# A minibinder for a Nitrosomonas acetyltransferase domain

The binder covers a largely hydrophobic stretch of β-sheet, and the loops beside it, on a GNAT acetyltransferase domain-containing protein from Nitrosomonas cryotolerans. The starting design, 80 residues long, lays its third helix across the sheet and runs a loop along one edge.

Target: MGMPPFIIRLVNWRDEAHLLRPVREAVFIKEQQIPAELEWDAFDISSLHALALAADGRPIGTARLLSDGHIGRMAVLQEWRGQCFDETTARGNAKQKIPACCD

Starting binder: MKDLKLKLDFKDMGLSKEDQEVAKAMLDSLIKALKEGKSPEEAAEEAMEKAREGMKKSKNPNEIYFLFMLALAYVEIKQQ

A model of the two together, with the target as the first chain:
Amino acid sequence: MGMPPFIIRLVNWRDEAHLLRPVREAVFIKEQQIPAELEWDAFDISSLHALALAADGRPIGTARLLSDGHIGRMAVLQEWRGQCFDETTARGNAKQKIPACCD
Amino acid sequence: MKDLKLKLDFKDMGLSKEDQEVAKAMLDSLIKALKEGKSPEEAAEEAMEKAREGMKKSKNPNEIYFLFMLALAYVEIKQQ
């Protein structure tokens, strides 16, 4: 595969919170069960955010970049973390071996 | 802004210990090459080469790759 599976854009919270929130909710609140009142804070409005978008435009990852260079709140949806699907059967009408998702 | 600084707060990231070491080595290489005056493209190639073996062994290589792409975007903005 010669093309990346996703792209990254740097965005402001004010412009793209609607895409940033679902990813952080899925990873931190739902999966890691962080209380919602601890996940969101005032730095969200003042920081730059990285937004990873799949080819179809769906948000699949985030990170938060504070002005002093700290990166936090990095989230990648579970299905996009680079777990390659291995063939689970070997035979006949068996599923084809799926190549690694890393290029 | 002339200081190029990236600091990873691994407490907010779900990276394994092994992946954290790969990410740190990759980012340190990127920053060092840029401070030496190499182009962003040269610095990125060197950093990815340092990460390549670790990414092959990782169970979550796209998290390392995402972090790498994020660092490049950050560098591009800070060099403006």
């Amino acid at each position: 595969m010669g093309m990346p599976p996703f792209i990254i854009r740097l965005v402001n919270w004010r412009d793209e919170a609607h895409l940033l929130r679902p990813v952080r909710e899925a990873v931190f609140i739902k999966e890691q069960q962080i209380p919602a009142e601890l996940e969101w804070d005032a730095f969200d409005i003042s920081s730059l955010h990285a937004l990873a978008l799949a080819a179809d435009g769906r948000p699949i990852g985030t990170a938060r970049l504070l002005s002093d260079g700290h990166i936090g709140r990095m989230a990648v949806l579970q299905e996009w973390r680079g777990q390659c699907f291995d063939e689970t059967t070997a035979r006949g009408n068996a599923k084809q071996k799926i190549p690694a998702c890393c290029d | 802004m002339k200081d190029l600084k990236l600091k990873l707060d691994f407490k907010d990231m779900g990276l394994s210990k092994e992946d954290q070491e790969v990410a740190k080595a990759m980012l340190d290489s990127l920053i060092k090459a840029l401070k030496e005056g190499k182009s962003p493209e040269e610095a990125a190639e060197e950093a990815m080469e340092k990460a390549r073996e670790g990414m092959k062994k990782s169970k979550n290589p796209n998290e390392i790759y995402f972090l790498f792409m994020l660092a490049l975007a950050y560098v591009e903005i800070k060099q403006q």

Every structure and effect here is predicted by computer rather than measured. Each step changes the template, meaning the best design so far.

## Helix 3 and its approach

The first step is K59Y/N60Q. Binder Lys59 grazes the target's Arg81 and Gly82, and Asn60 packs against that arginine. The pair is expected to weaken the complex. No reliable pose emerges, so the cause is unclear.

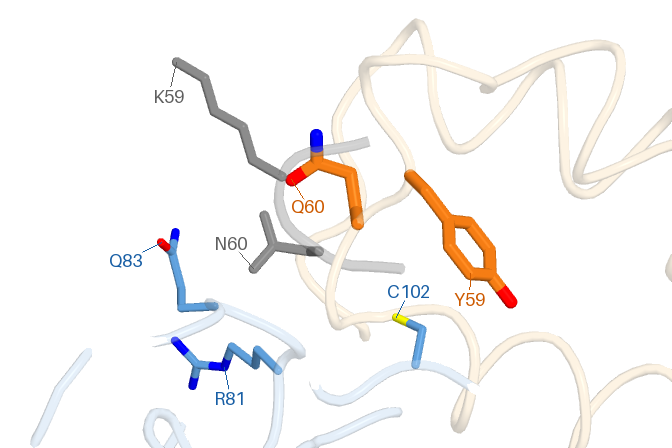
K59Y/N60Q overlaid on the template's pose near target Arg81 and Gln83, with old side chains gray, new ones orange and target residues blue. Dashes in these pictures mark polar contacts in a single prediction; the text counts only contacts that most of the models share.

In M69F/I77M, binder Met69 starts against target Ile8, and Ile77 against Leu10. Were the binder to take on both, the predicted result would be a loss of binding. The placement becomes uncertain; perhaps greasy side chains need the right shape too.

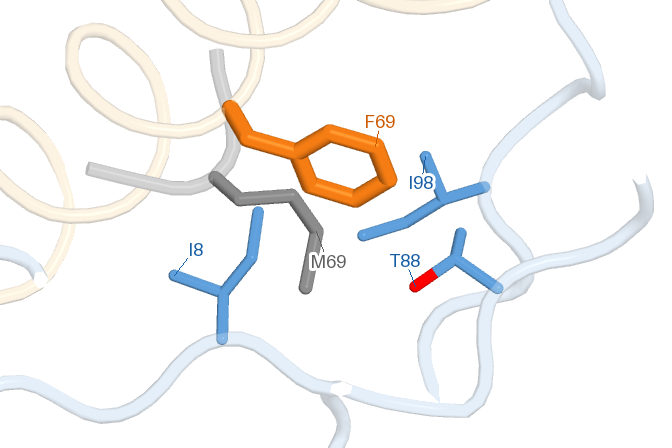
M69F beside target Ile8, Thr88 and Ile98.

Next comes D12V/K59E/E63Q/L70K. Besides Lys59, this alters Asp12 and Glu63, salt-bridged to target Arg73 and Arg81 respectively, and Leu70, which touches target Ala50, Ala63 and Ile71. Introducing the set lowers predicted affinity and leaves no dependable pose. Losing two salt bridges and burying a lysine could each be costly.

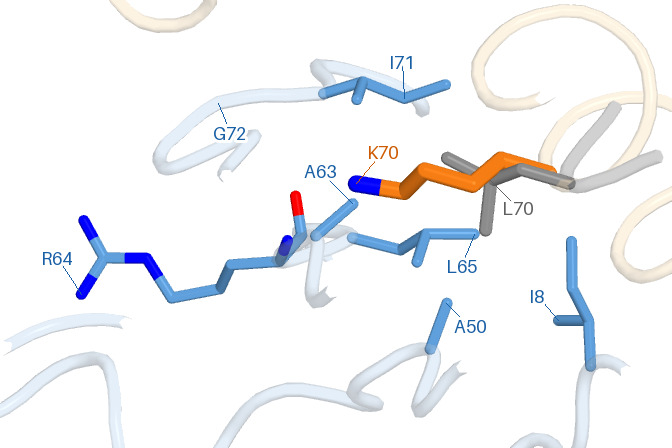
L70K overlaid on the template's pose among target Ala50, Ala63 and Ile71.

## The edge strand and the sheet face

K7Y/E63H replaces Lys7, which touches target His70 and forms backbone hydrogen bonds with Gly69 and Ile71, and Glu63, which meets target Val76 and Arg81. The pair is expected to strengthen the complex and becomes the template. Tyr7 keeps the backbone bonds and adds packing on target Gly69, while His63 rests on target Met74 and Val76. Extra ring contact may outweigh the lost salt bridge.

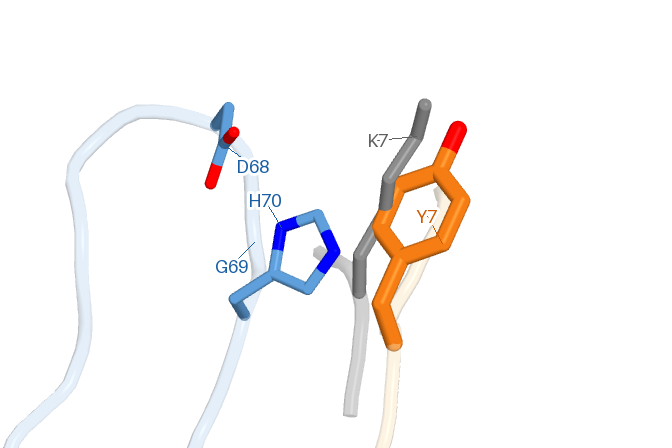
K7Y beside target Asp68, Gly69 and His70.

H63K/Y65I alters that histidine and Tyr65, which touches target Phe6, Thr88, Ile98 and Cys101 and hydrogen-bonds to the Pro99 backbone. With both, the modelled result would be a large loss of binding, without a trustworthy pose. Isoleucine cannot supply that bond, and lysine may repel target Arg81.

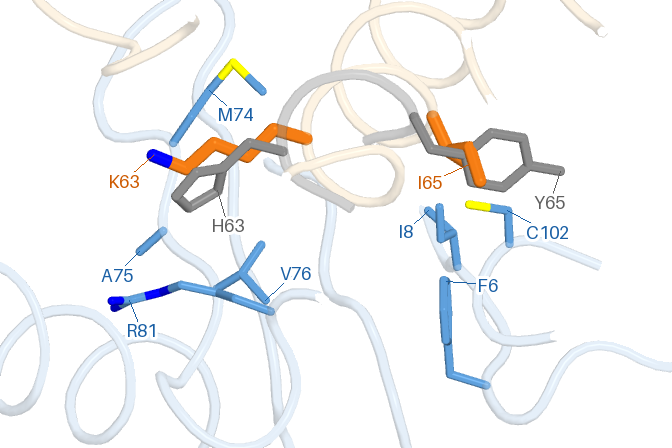
H63K/Y65I near target Phe6, Val76 and Arg81.

In F66M/I77L, Phe66 covers target Ile8, Ala50, Ala52, Gly61 through Ala63, and Met74, while Ile77 just brushes target Leu48. Introducing them leaves predicted affinity about the same, and the template stays. Met66 keeps only target Ile8, Thr62 and Met74, and Leu77 remains peripheral. The contacts do not explain why thinner packing costs so little.

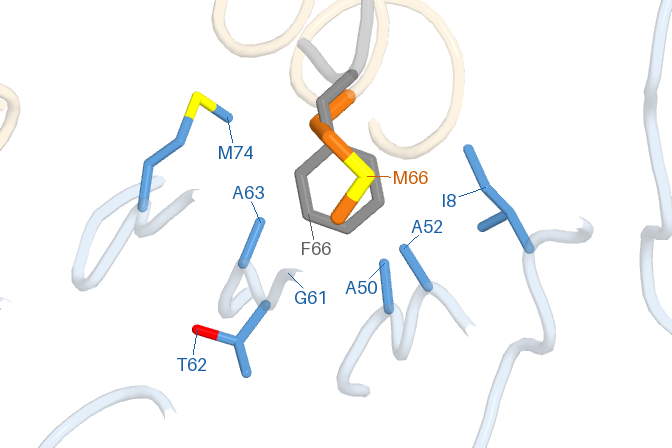
F66M over target Ile8, Thr62 and Met74.

Y7K/D12E/N62R/L70V spans the interface. Tyr7 lines the target's edge strand, Asp12 pairs with target Arg73, Asn62 bonds to the target backbone at Trp80 and Gln83, and Leu70 touches target Ala63, Leu65 and Ile71. The set is expected to weaken the complex. No pose is convincing, though arginine may be too long for Asn62's niche and valine too short for the sheet.

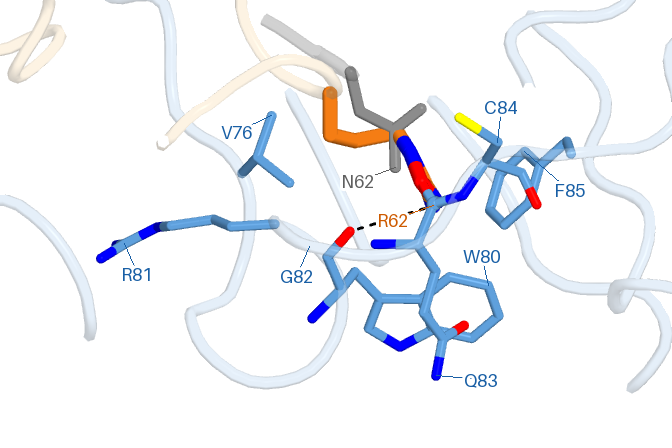
N62R near target Trp80, Arg81 and Gln83.

G14E/N60E/F66M/L70F follows. Gly14 has no steady partner, Asn60 skims target Arg81, and Phe66 and Leu70 share the sheet. Were the binder to adopt all four, the predicted result would be a large improvement in binding, so this is the new template. Phe70 takes over most of Phe66's patch, including target Ala50, Ala52, Gly61 and Ala63, while Met66 shifts to target Phe6, Ile60 and Val76. Glu60 packs on target Arg81, and Glu14 grazes Gln32. Small target side chains plausibly leave room for a flat ring, with flexible methionine filling in alongside, though no single change can be credited.

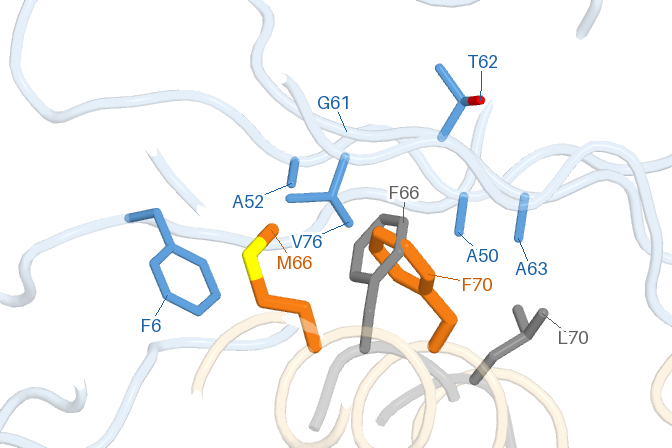
F66M/L70F against target Phe6, Ala50, Ala52, Gly61 and Val76.

## The target's C-terminal loops

R52V/P61S replaces Arg52, bonded to the target backbone at Ala100 and Cys101, and Pro61, nestled against target Gly82 and Cys84. Introducing them sharply decreases predicted affinity. Val52 touches target Phe85 and Glu87 instead, and Ser61 bonds to the target's Cys84 backbone. Losing arginine's hydrogen bonds or proline's rigidity may be responsible.

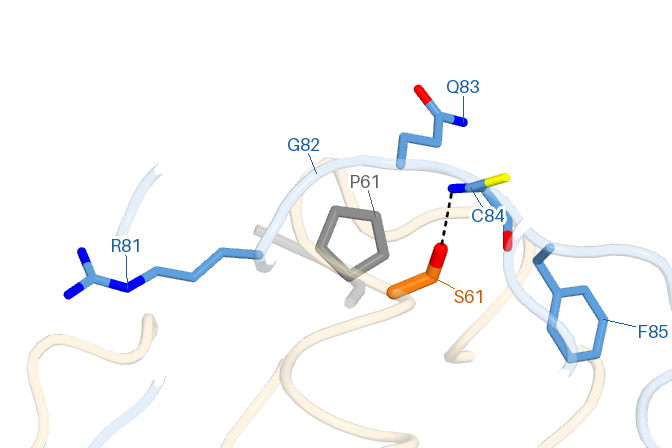
P61S beside target Gly82 and Cys84.

In P40N/Y65L, Pro40 has no lasting contact, while Tyr65 touches target Phe6, Ala100 and Cys101 and bonds to the Pro99 backbone. The pair is expected to weaken the complex greatly. The pose shifts, Asn40 stays uninvolved, and Leu65 reaches only target Phe6 and Ile98. Tyrosine's ring and hydroxyl probably help hold the target's tail.

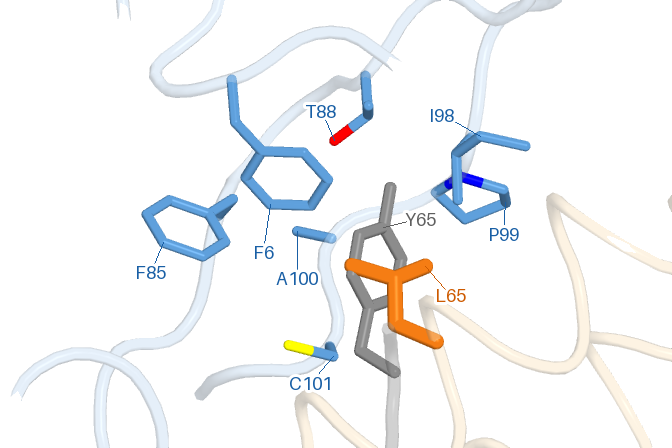
Y65L near target Phe6, Ile98 and Pro99.

E45L/Y65R changes the same tyrosine along with Glu45, which lies against target Pro99. With these, the computed result would be a severe loss of binding, and no firm pose. Arginine can donate hydrogen bonds, but may be a poor substitute for an aromatic ring here.

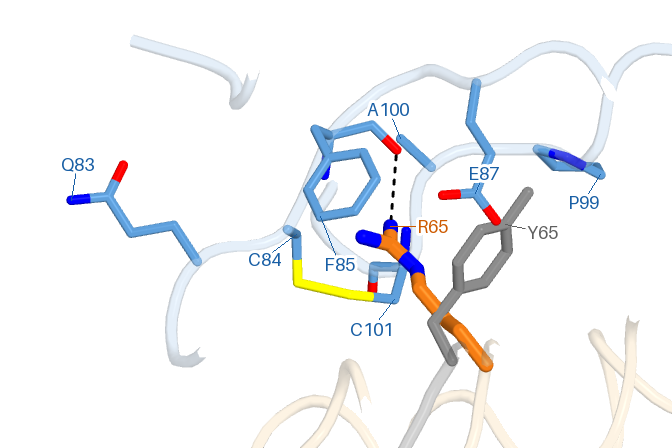
Y65R near target Phe85, Pro99 and Cys101.

## The centre and its rim

M13W/F70M replaces Met13, scarcely touching target Gln32, and Phe70, at the centre of the sheet. Introducing both reduces predicted affinity. Trp13 gains target Phe28, Gln32 and Ile34, but Met70 loses target Ala52 and Gly61. Added rim contact apparently does not offset a less well filled centre.

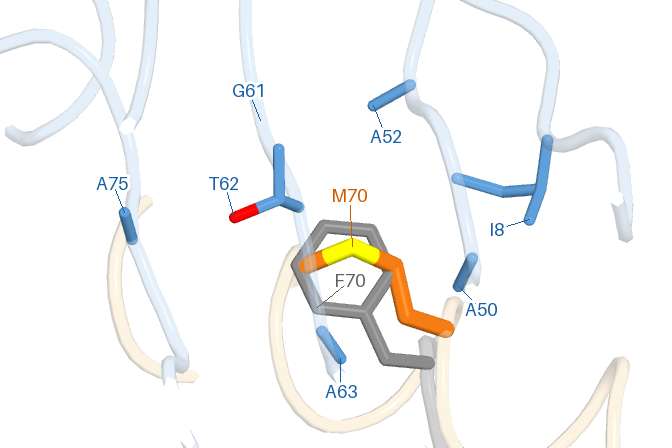
F70M over target Ala50, Ala52, Gly61 and Ala63.

Y7N/P61I removes Tyr7 from target Gly69 and His70, and Pro61 from target Gly82 and Cys84. It is expected to weaken the complex markedly, and the placement is unresolved. Both the tyrosine's packing and the proline's shaping of the start of helix 3 could matter.

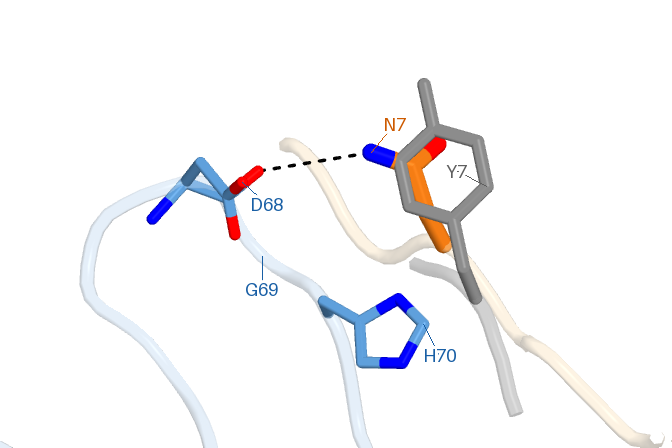
Y7N beside target Asp68, Gly69 and His70.

In K5W/K11Q/E45I/H63Q, Lys5 brushes target Asp68 and Gly69, Lys11 has no steady contact, and Glu45 touches target Pro99. His63 packs on target Val76 and Arg81, bonding backbone to backbone with the latter. Were all four made, the predicted result would be a large loss of binding. Gln63 hydrogen-bonds to target Arg81 through its side chain instead, and binder Leu72 leaves target Ile98. Such modest differences do not explain the drop.

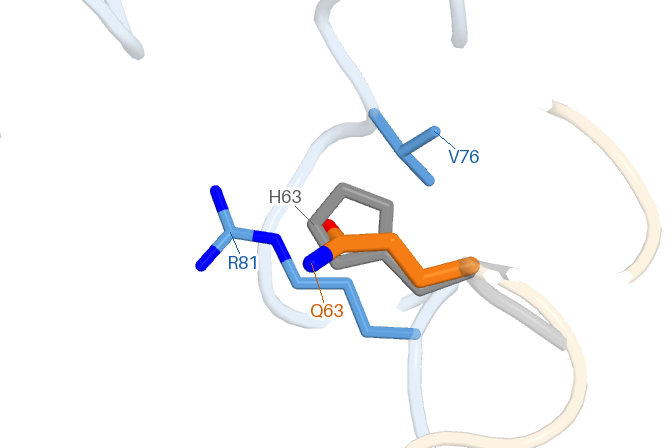
H63Q beside target Val76 and Arg81.

D12E/M55Y alters Asp12, now barely reaching target Gln32, and Met55, resting on target Cys101. Introducing the pair cuts predicted affinity steeply. Without a credible pose, crowding of the target's tail by tyrosine is only a guess.

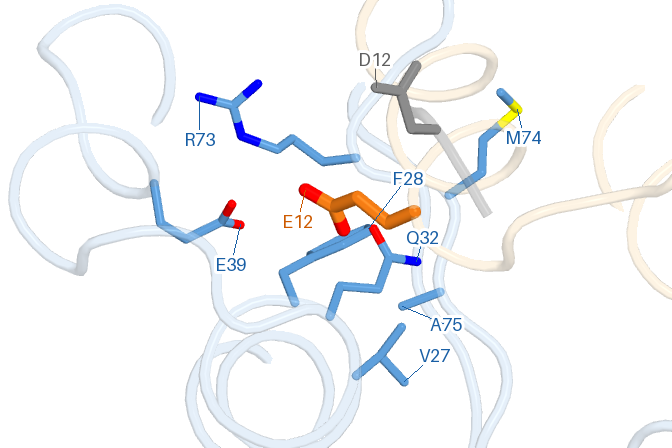
D12E overlaid on the template's pose near target Phe28, Gln32 and Arg73.

In A71S/Y74F, binder Ala71 grazes target Ile71, while Tyr74 touches target Leu65 and bonds to the Leu66 backbone. The pair is expected to strengthen the complex and is carried forward. Ser71 still only grazes, but Phe74 settles among target Leu10, Leu48, Ala50, Ala63, Leu65 and Ile71. Shedding the hydroxyl probably lets the ring enter this hydrophobic pocket, although the change is not tested alone.

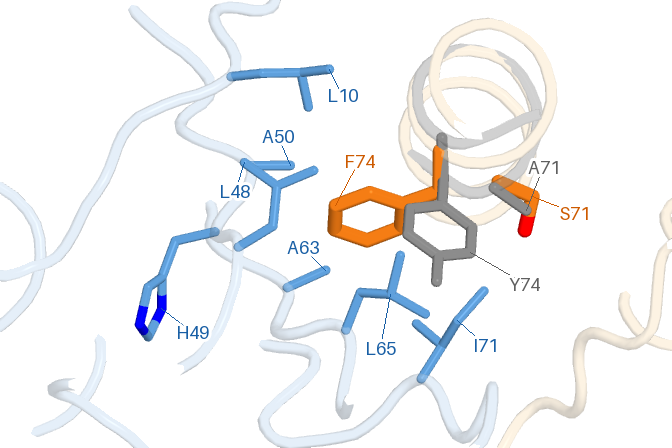
A71S/Y74F near target Leu10, Leu48, Leu65 and Ile71.

N62H/F70G replaces Asn62, which bonds to the target backbone at Trp80 and Arg81 and touches Gln83 and Phe85, and the central Phe70. With both, the predicted result would be a major loss of binding, with no settled pose. Glycine likely empties the centre and loosens the helix, while histidine may crowd the target's loop.

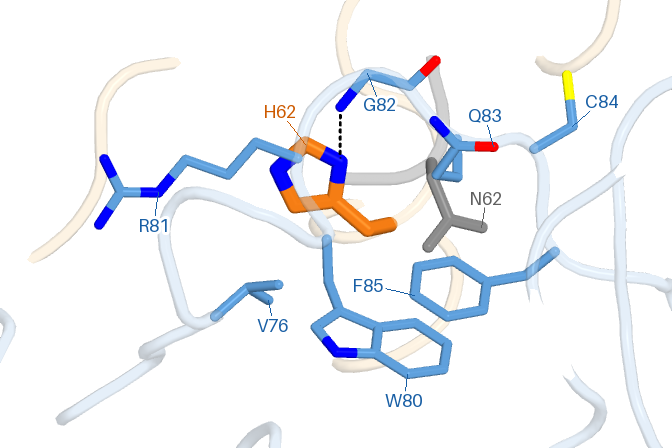
N62H near target Trp80, Arg81 and Phe85.

## What this target wants

The best design carries K7Y/G14E/N60E/E63H/F66M/L70F/A71S/Y74F. Its modelled interface is confident, and it is predicted to bind far better than the start.

Final binder: MKDLKLYLDFKDMELSKEDQEVAKAMLDSLIKALKEGKSPEEAAEEAMEKAREGMKKSKEPNHIYMLFMFSLAFVEIKQQ

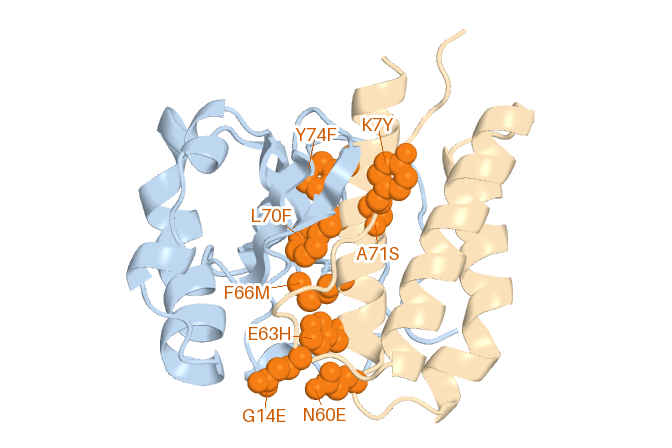
The final complex, with the target pale blue, the binder pale orange and side chains that differ from the start as orange spheres.

The predictions favor a hydrophobic face on binder helix 3: Phe70 over the sheet's small residues, Phe74 in the leucine-lined pocket, and flexible Met66 alongside. Around it they favor Tyr65, offering a ring and a hydrogen bond to the target's tail, and Pro61, Asn62 and His63 against the loop around target Arg81. At the sheet's edge, binder Tyr7 and Asp9 pair with the target through their backbones, and the tyrosine adds packing.

The predictions disfavor variants with a small or charged residue at binder position 70, a non-aromatic one at 65, a bulkier one at 62, or no proline at 61. Because every step combines changes, these preferences for individual positions remain inferences.